The target was a DUF1904 domain-containing protein from Entomoplasmatales.

Target sequence: MPIIKFSGVTQQRVEEYAKKIDEIAELIVAKSENIMFIYEGSKIYPIKDGQSSIYISVEWMSRVDKEQLLTNHLVNFFKNDSDKVGVFFTDMNNKWYMNGNKIG

Starting nanobody, numbered sequentially along the chain: QVQLVESGGGLVQAGGSLRLSCAASGFTFIKGVFYWYRQAPGKEREWVAAITTLFGVKEYADSVKGRFTISRDNAKNTVYLQMNSLKPEDTAVYYCYVETEGKYWGQGTQVTVSA

Here is the predicted structure of the unmutated complex.
């Protein structure tokens, strides 16, 4: 179950990206209902030349062969918001629980 | 049995063009991701391009962006790689790979770009 957290961008931009959920699900071989997009109301420092970095954290059951595909999709969308779009992947390693039940 | 058959490889001079095809057989074309990979002698296999079947999201490695175009014909269960402005560095065996409910590799097609 992929969790995608966005820092350094506006809520509106995250909502716009999230509208692509069905094509993202196809790209990473996931069900749309199993993807979470999380907006963080955060600022990232330093700010240089009027521009802040964007940080995107992806927690998922590891899909190493999909990392570059999802990264490209994210960067292509957010490159107009910042020259620095960072994407970091963390493996859930079967430690994901929902309503008290282990689901992955 | 699912099979992927690449075709369209060959010998071409630098600056030339080739169009590779990957025909899938043994299943009805469904939701999936098709890839082109390539492997030069003595090097690791590297990703070149990908396309999703339903939404048609296209992705390219930096080394081929602007020169190569991936496309699909879902009615024929076929994916294409149009390779323009070919360079000697593009010389490799090109492999089709698909991930759907399973993972399947083609046997590869040789592309040789002479100076």

All structures and outcomes here were computed, not measured, and real binding may differ.

## Trial 1: p.Glu99Asp

Binder Glu99, in CDR3, lay against target Val29 and formed a salt bridge with Lys66, close to the like charge of Asp65. With p.Glu99Asp the design ranked better and became the parent sequence. Aspartate, shorter by one methylene, gave up the Val29 contact but kept the bridge and remained near Asp65. It may have held the bridge with less flexibility, though the contacts alone did not explain the gain.

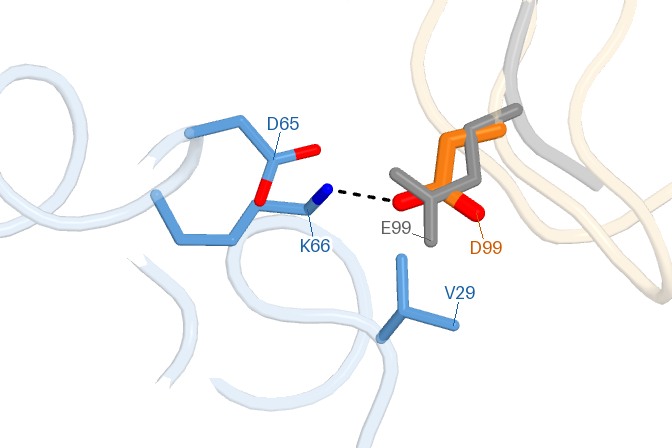
The p.Glu99Asp edit beside target Val29, Asp65 and Lys66, with the old side chain gray, the new one orange and target residues blue. Each close-up shows one of several predicted models, with close polar atoms joined by dashes; the text counts only contacts that most of the models share.

## Trial 2: p.Leu54Ile

In CDR2, p.Leu54Ile replaced a leucine that touched target Glu26 and hydrogen-bonded to it through the backbone. The ranking was essentially unchanged, and the parent sequence stayed. Isoleucine made both contacts too, so the position of the side-chain branch seemed to matter little.

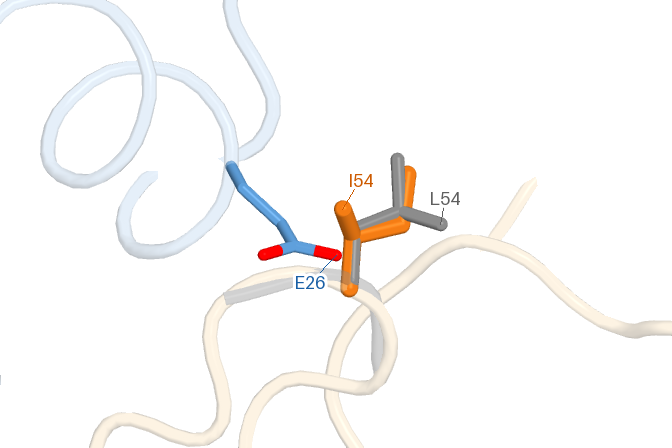
The p.Leu54Ile edit next to target Glu26.

## Trial 3: p.Thr53Pro

Binder Thr53, also in CDR2, hydrogen-bonded to target Glu26 through both backbone and side chain. The edit p.Thr53Pro was predicted to impair binding and was dropped. Proline touched Glu26 but made neither bond, as expected of a residue with no hydroxyl or backbone NH. Binder Val33 and Glu59 also lost contact with target Leu27 and Leu69, respectively. A new salt bridge from binder Lys103 to target Asp65 apparently did not compensate.

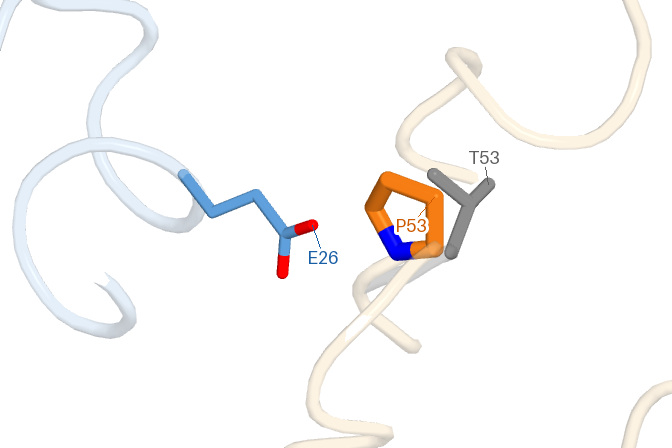
The p.Thr53Pro edit with target Glu26.

## Trial 4: p.Val57His

The edit p.Val57His put a polar ring where a CDR2 valine had rested against target Glu23. This variant ranked worse than the parent sequence. Histidine hydrogen-bonded to Glu23 and reached target His73, while binder Asp99 gained contact with target Lys66. These added contacts did not explain the decline, although partly burying a larger, polar group may have carried a cost.

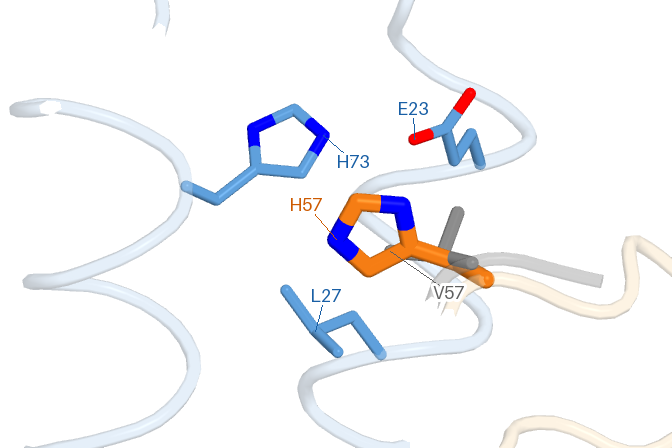
The p.Val57His edit among target Glu23, Leu27 and His73.

## Trial 5: p.Asp99Ile

Binder Asp99 paired with target Lys66 while sitting near Asp65, and p.Asp99Ile made this CDR3 position hydrophobic. Predicted binding was impaired, so aspartate stayed. Isoleucine only grazed target Val29, Asp65 and Lys66, and binder Val33 lost its contact with target Leu27. The salt bridge was probably worth more than any relief from repulsion by Asp65.

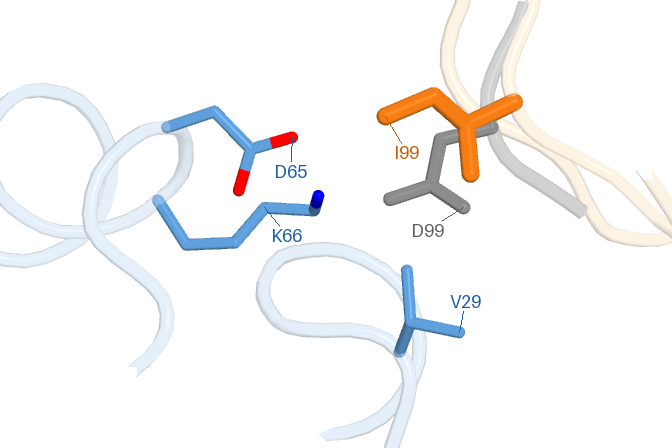
The p.Asp99Ile edit near target Val29, Asp65 and Lys66.

## Trial 6: p.Gly32Arg

In CDR1, p.Gly32Arg added a long, positive side chain to a glycine that scarcely reached target Glu26. The design ranked about level with the parent sequence and was not adopted. Arginine formed no salt bridge and remained marginal, while binder Thr53 lost its side-chain hydrogen bond to Glu26 and Leu54 its packing there. An opposite charge nearby was apparently not enough to create a pair.

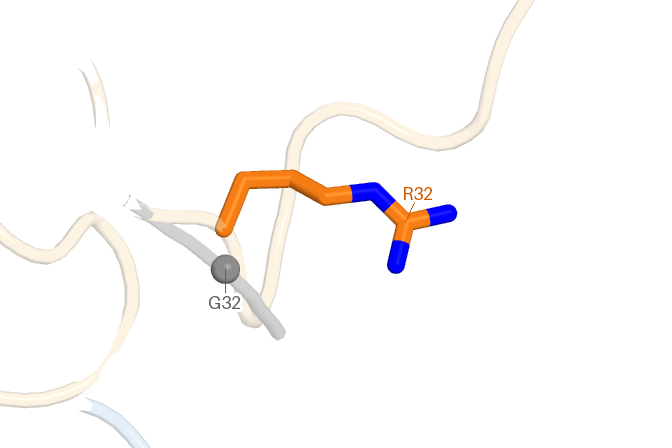
The p.Gly32Arg edit, with no target residue close enough to draw.

## Trial 7: p.Thr52Asn and p.Asp99Leu

This trial combined p.Thr52Asn in CDR2 with p.Asp99Leu in CDR3. Thr52 had hydrogen-bonded to target Glu26 and nestled against Glu26 and Leu27, while Asp99 had bridged to target Lys66. The pair ranked far worse. The binder could not be placed reliably, leaving no new contacts to interpret. Disturbing two polar anchors was a plausible cause, but the edits' shares could not be separated.

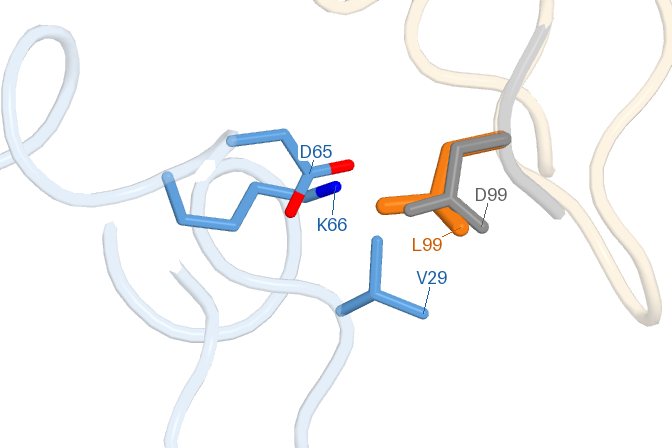
The p.Asp99Leu edit with target Val29, Asp65 and Lys66, the variant overlaid on the earlier design's pose.

## Trial 8: p.Lys31Glu and p.Val33Asn

Two CDR1 residues changed: p.Lys31Glu reversed a charge lying against target Glu26, and p.Val33Asn replaced a valine touching target Leu27. Together they were predicted to impair binding severely, and no trustworthy arrangement of the complex emerged. Repulsion between glutamates, a polar amide facing leucine, or both might have been responsible.

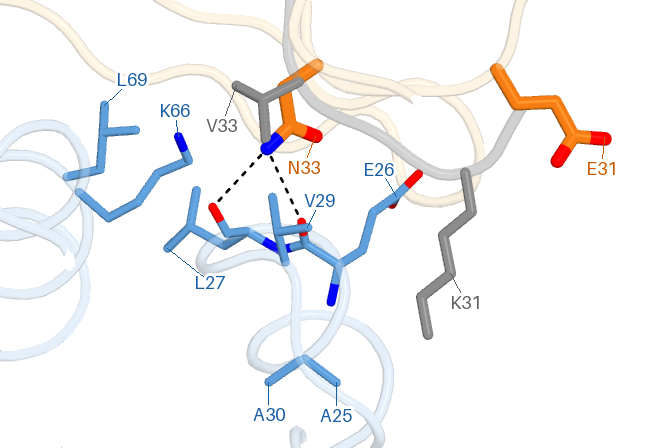
The p.Val33Asn and p.Lys31Glu edits with target residues including Glu26, Leu27, Val29 and Leu69.

## Trial 9: p.Thr53Ile

The edit p.Thr53Ile kept the branched shape of this CDR2 residue but removed the hydroxyl that, along with its backbone, bonded to target Glu26. It ranked better and joined p.Glu99Asp in the parent sequence. Ile53 retained the backbone bond, and binder Gly32 gained its own to Glu26, although binder Leu54 no longer leaned on that residue. Set beside proline, this suggested that the backbone NH mattered at position 53 and the hydroxyl was dispensable.

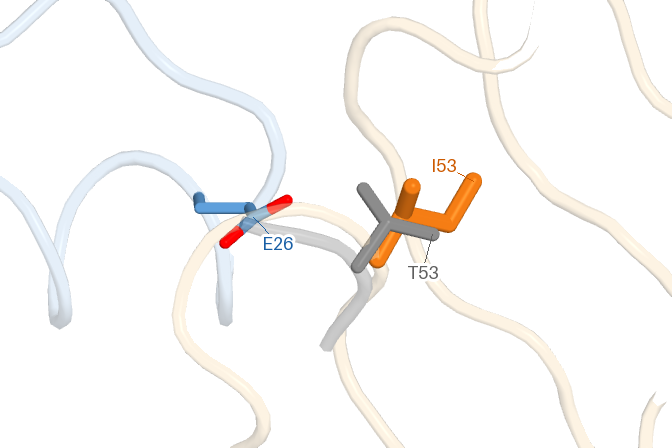
The p.Thr53Ile edit beside target Glu26.

## Trial 10: p.Ala50Gly

The methyl group of binder Ala50, in CDR2, met target Leu69. Removing it with p.Ala50Gly made the design rank far worse. Glycine hardly reached Leu69, and a new hydrogen bond from binder Glu59 to target Asn76 did not rescue the variant. The edit probably left a gap in a hydrophobic contact and may also have loosened the backbone.

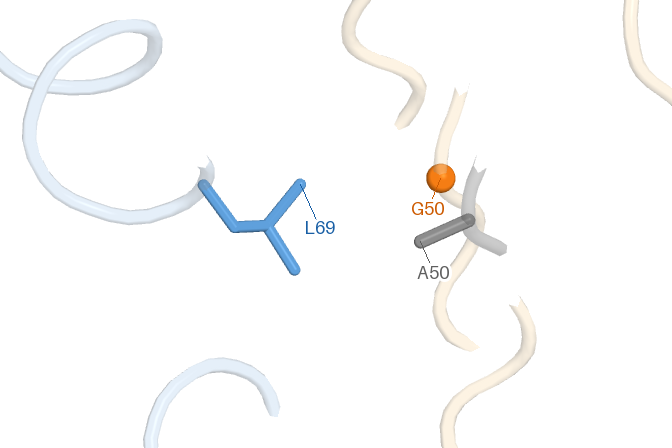
The p.Ala50Gly edit opposite target Leu69.

## Trial 11: p.Val33Asp

With p.Val33Asp, an acid replaced the CDR1 valine that touched target Leu27. Predicted binding was greatly impaired, and the binder's position became uncertain. A carboxylate is costly to strip of water, and it was probably ill suited to a site beside a leucine and near target Glu26.

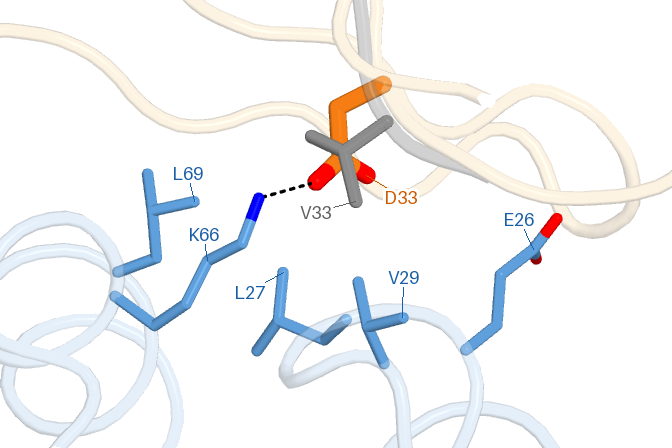
The p.Val33Asp edit among target Glu26, Leu27, Val29, Lys66 and Leu69.

## Trial 12: p.Asp99Ala

The edit p.Asp99Ala trimmed the CDR3 partner of target Lys66 to a methyl group. The result ranked worse than the parent sequence. Alanine made no salt bridge and only brushed Lys66. Since small alanine and bulkier isoleucine both fell short, the missing charge was a likelier cause than size.

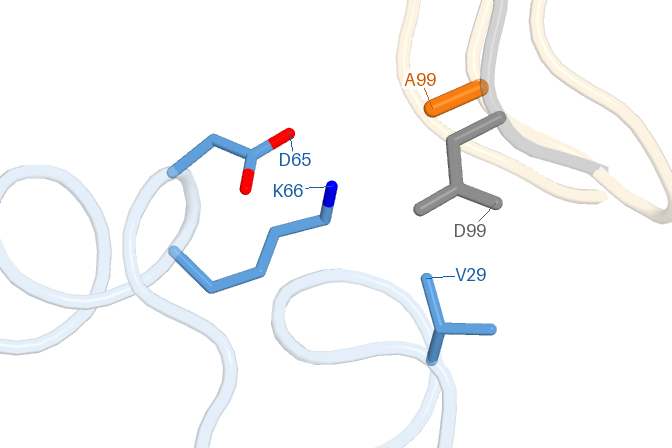
The p.Asp99Ala edit with target Val29, Asp65 and Lys66.

## Trial 13: p.Tyr35Phe and p.Asp99Trp

Binder Tyr35, in CDR1, touched target Leu69 and hydrogen-bonded to Lys66, the lysine also paired with binder Asp99. Combining p.Tyr35Phe with p.Asp99Trp gave a design that ranked far worse. Phenylalanine kept the Leu69 contact, and tryptophan spread across target Val29, Arg63 and Lys66. The lysine thus lost both polar partners while gaining a bulky neighbor, a likely penalty that could not be assigned to either edit alone.

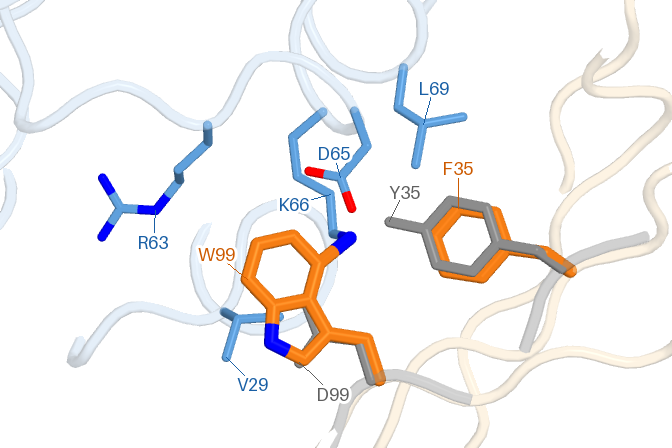
The p.Asp99Trp and p.Tyr35Phe edits with target Val29, Arg63, Asp65, Lys66 and Leu69.

## Trial 14: p.Ala50Tyr and p.Asp99Trp

Two large aromatics entered together, p.Ala50Tyr at the CDR2 contact with target Leu69 and p.Asp99Trp at the CDR3 bridge to target Lys66. They were predicted to impair binding sharply, and no dependable complex was obtained. Tyrosine may have overfilled the space that alanine occupied, but the simultaneous loss of the acid left that unproven.

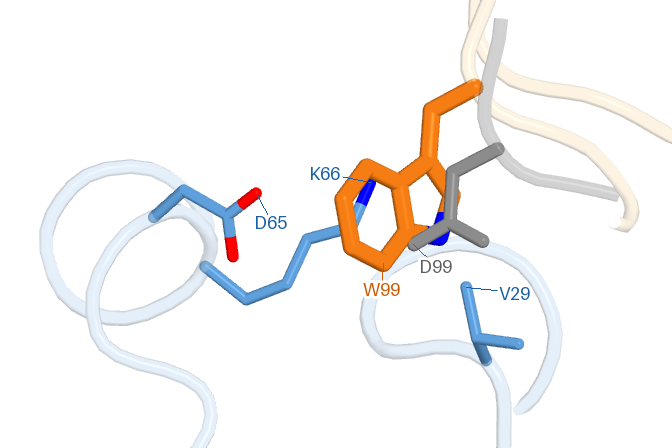
The p.Asp99Trp edit near target Val29, Asp65 and Lys66.

## Trial 15: p.Tyr35Met and p.Leu54Lys

Here p.Tyr35Met replaced the CDR1 tyrosine that bonded to target Lys66 and touched Leu69, while p.Leu54Lys changed a CDR2 residue whose backbone bonded to target Glu26. The combination was predicted to improve binding, and both edits entered the parent sequence.

Met35 lay against Lys66 and Leu69 without the hydrogen bond, and Lys54 kept the backbone bond. Binder Asp99 gained packing with target Val29 and Lys66, although binder Lys103 came near the like charge of Lys66 and binder Val33 eased off target Leu27. Flexible methionine may have fitted more closely, or lysine may have complemented the acidic helix from a distance. Neither edit was tested alone.

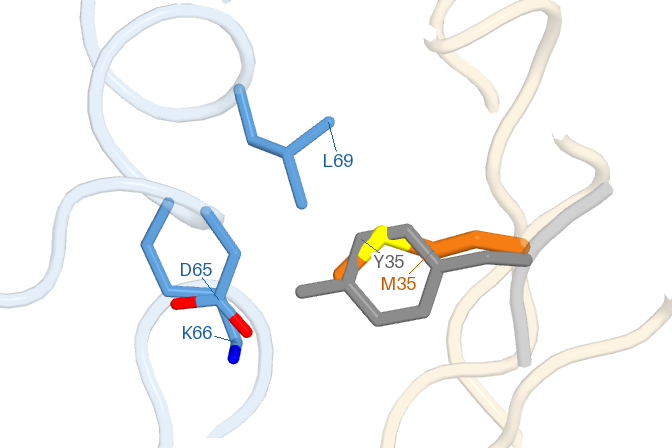
The p.Tyr35Met edit beside target Asp65, Lys66 and Leu69.

## Trial 16: p.Tyr97Phe

In CDR3, p.Tyr97Phe removed a hydroxyl that hydrogen-bonded to target Asp65. The ranking hardly moved, and tyrosine was retained. Phenylalanine only skimmed Asp65, and binder Lys31 and Met35 lost contact with target Glu26 and Lys66, respectively. The hydrogen bond seemed to contribute little, perhaps because water could replace it.

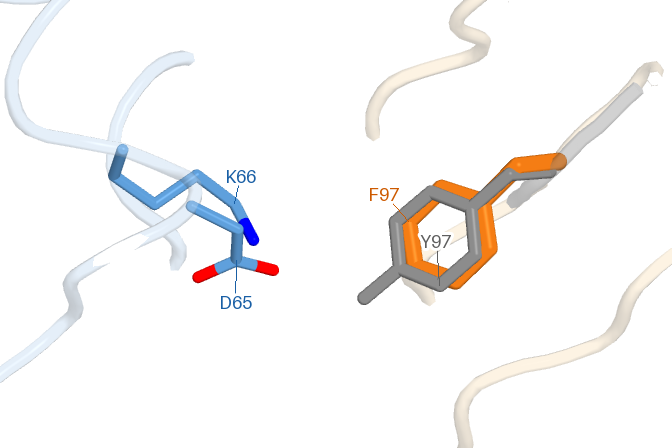
The p.Tyr97Phe edit with target Asp65 and Lys66.

## Trial 17: p.Thr52Asn

This time p.Thr52Asn came alone, replacing the CDR2 threonine that bonded to target Glu26 and fitted against Glu26 and Leu27. It ranked far worse than the parent sequence. Asparagine made only faint contact with either residue, and binder Ile53 lost its backbone bond to Glu26. Threonine's compact pairing of hydroxyl and methyl probably both gripped the helix and positioned the loop. This edit might therefore have been enough to cause the drop in trial 7.

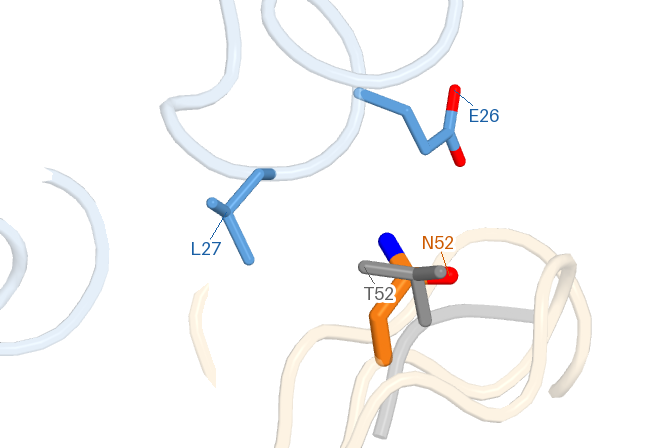
The p.Thr52Asn edit next to target Glu26 and Leu27.

## Trial 18: p.Val33Asn

By now binder Val33, in CDR1, only lightly touched target Glu26, Leu27, Val29, Lys66 and Leu69. On its own, p.Val33Asn was predicted to impair binding. Asparagine hydrogen-bonded to the Leu27 backbone and binder Lys103 moved clear of Lys66, but binder Glu59 and Tyr60 lost their contacts with target Asn72. As with aspartate, a polar group seemed a poor match for these largely hydrophobic surroundings.

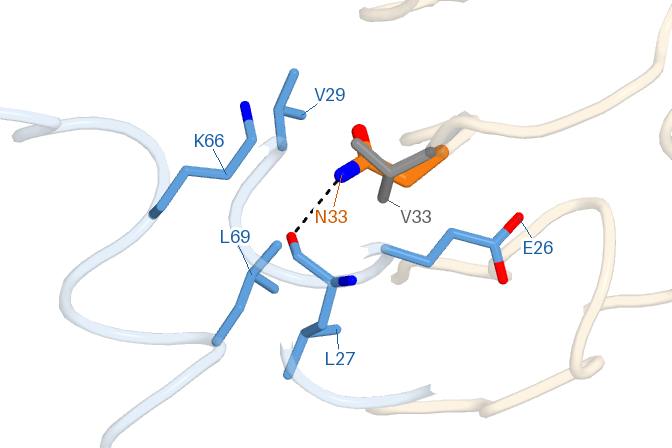
The p.Val33Asn edit among target Glu26, Leu27, Val29, Lys66 and Leu69.

## Trial 19: p.Phe55Arg

Binder Phe55, in CDR2, lay across target Asp22, Glu23 and Glu26, with a backbone bond to Glu26. Placing a positive charge there with p.Phe55Arg made the design rank worse. Arginine kept those contacts and added a salt bridge to Asp22, but binder Gly32 lost its backbone bond to Glu26. An exposed ion pair may have been worth less than that bond and the rigid ring's fit along the helix.

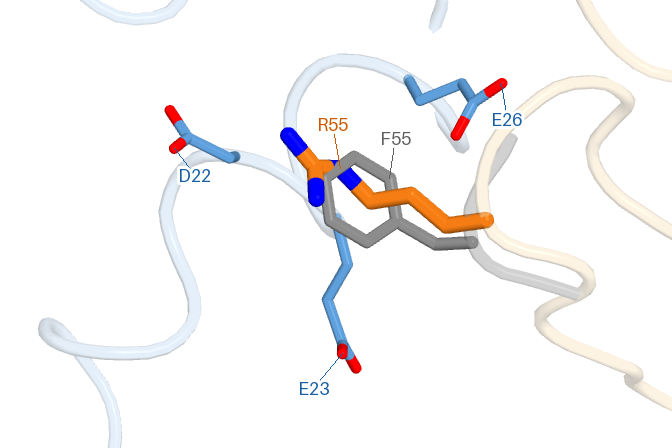
The p.Phe55Arg edit with target Asp22, Glu23 and Glu26.

## The resulting design and its lessons

The best design came from trial 15 and carried p.Tyr35Met, p.Thr53Ile, p.Leu54Lys and p.Glu99Asp. It ranked far better than the start, and its interface was predicted with confidence.

Final sequence: QVQLVESGGGLVQAGGSLRLSCAASGFTFIKGVFMWYRQAPGKEREWVAAITIKFGVKEYADSVKGRFTISRDNAKNTVYLQMNSLKPEDTAVYYCYVDTEGKYWGQGTQVTVSA

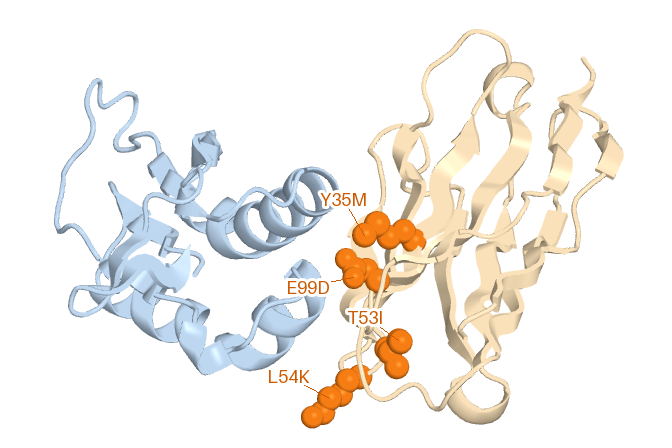
The whole final complex, with the target pale blue, the binder pale orange and side chains that differ from the start as orange spheres.

The predictions favored a binder that surrounded target Glu26 with hydrogen bonds, from the backbones of residues 32, 53, 54 and 55 and from the Thr52 side chain. Isoleucine suited position 53, while 54 accepted leucine, isoleucine or, alongside Met35, lysine. Along the same acidic helix, binder Phe55 and Val57 were preferred to the polar replacements tried.

Around target Leu27 and Leu69, the favored side chains were nonpolar: valine at binder position 33, alanine at 50 and, with its share uncertain, methionine at 35. Framework Trp47 also contacted Leu69 but was never varied. Target Lys66 was best served by an acid at binder position 99, with aspartate ahead of glutamate.

The predictions argued against asparagine at 52, proline at 53, glycine at 50, polar or acidic residues at 33 and uncharged residues at 99. They generally favored preserving backbone bonds and nonpolar fit over adding side-chain hydrogen bonds or salt bridges.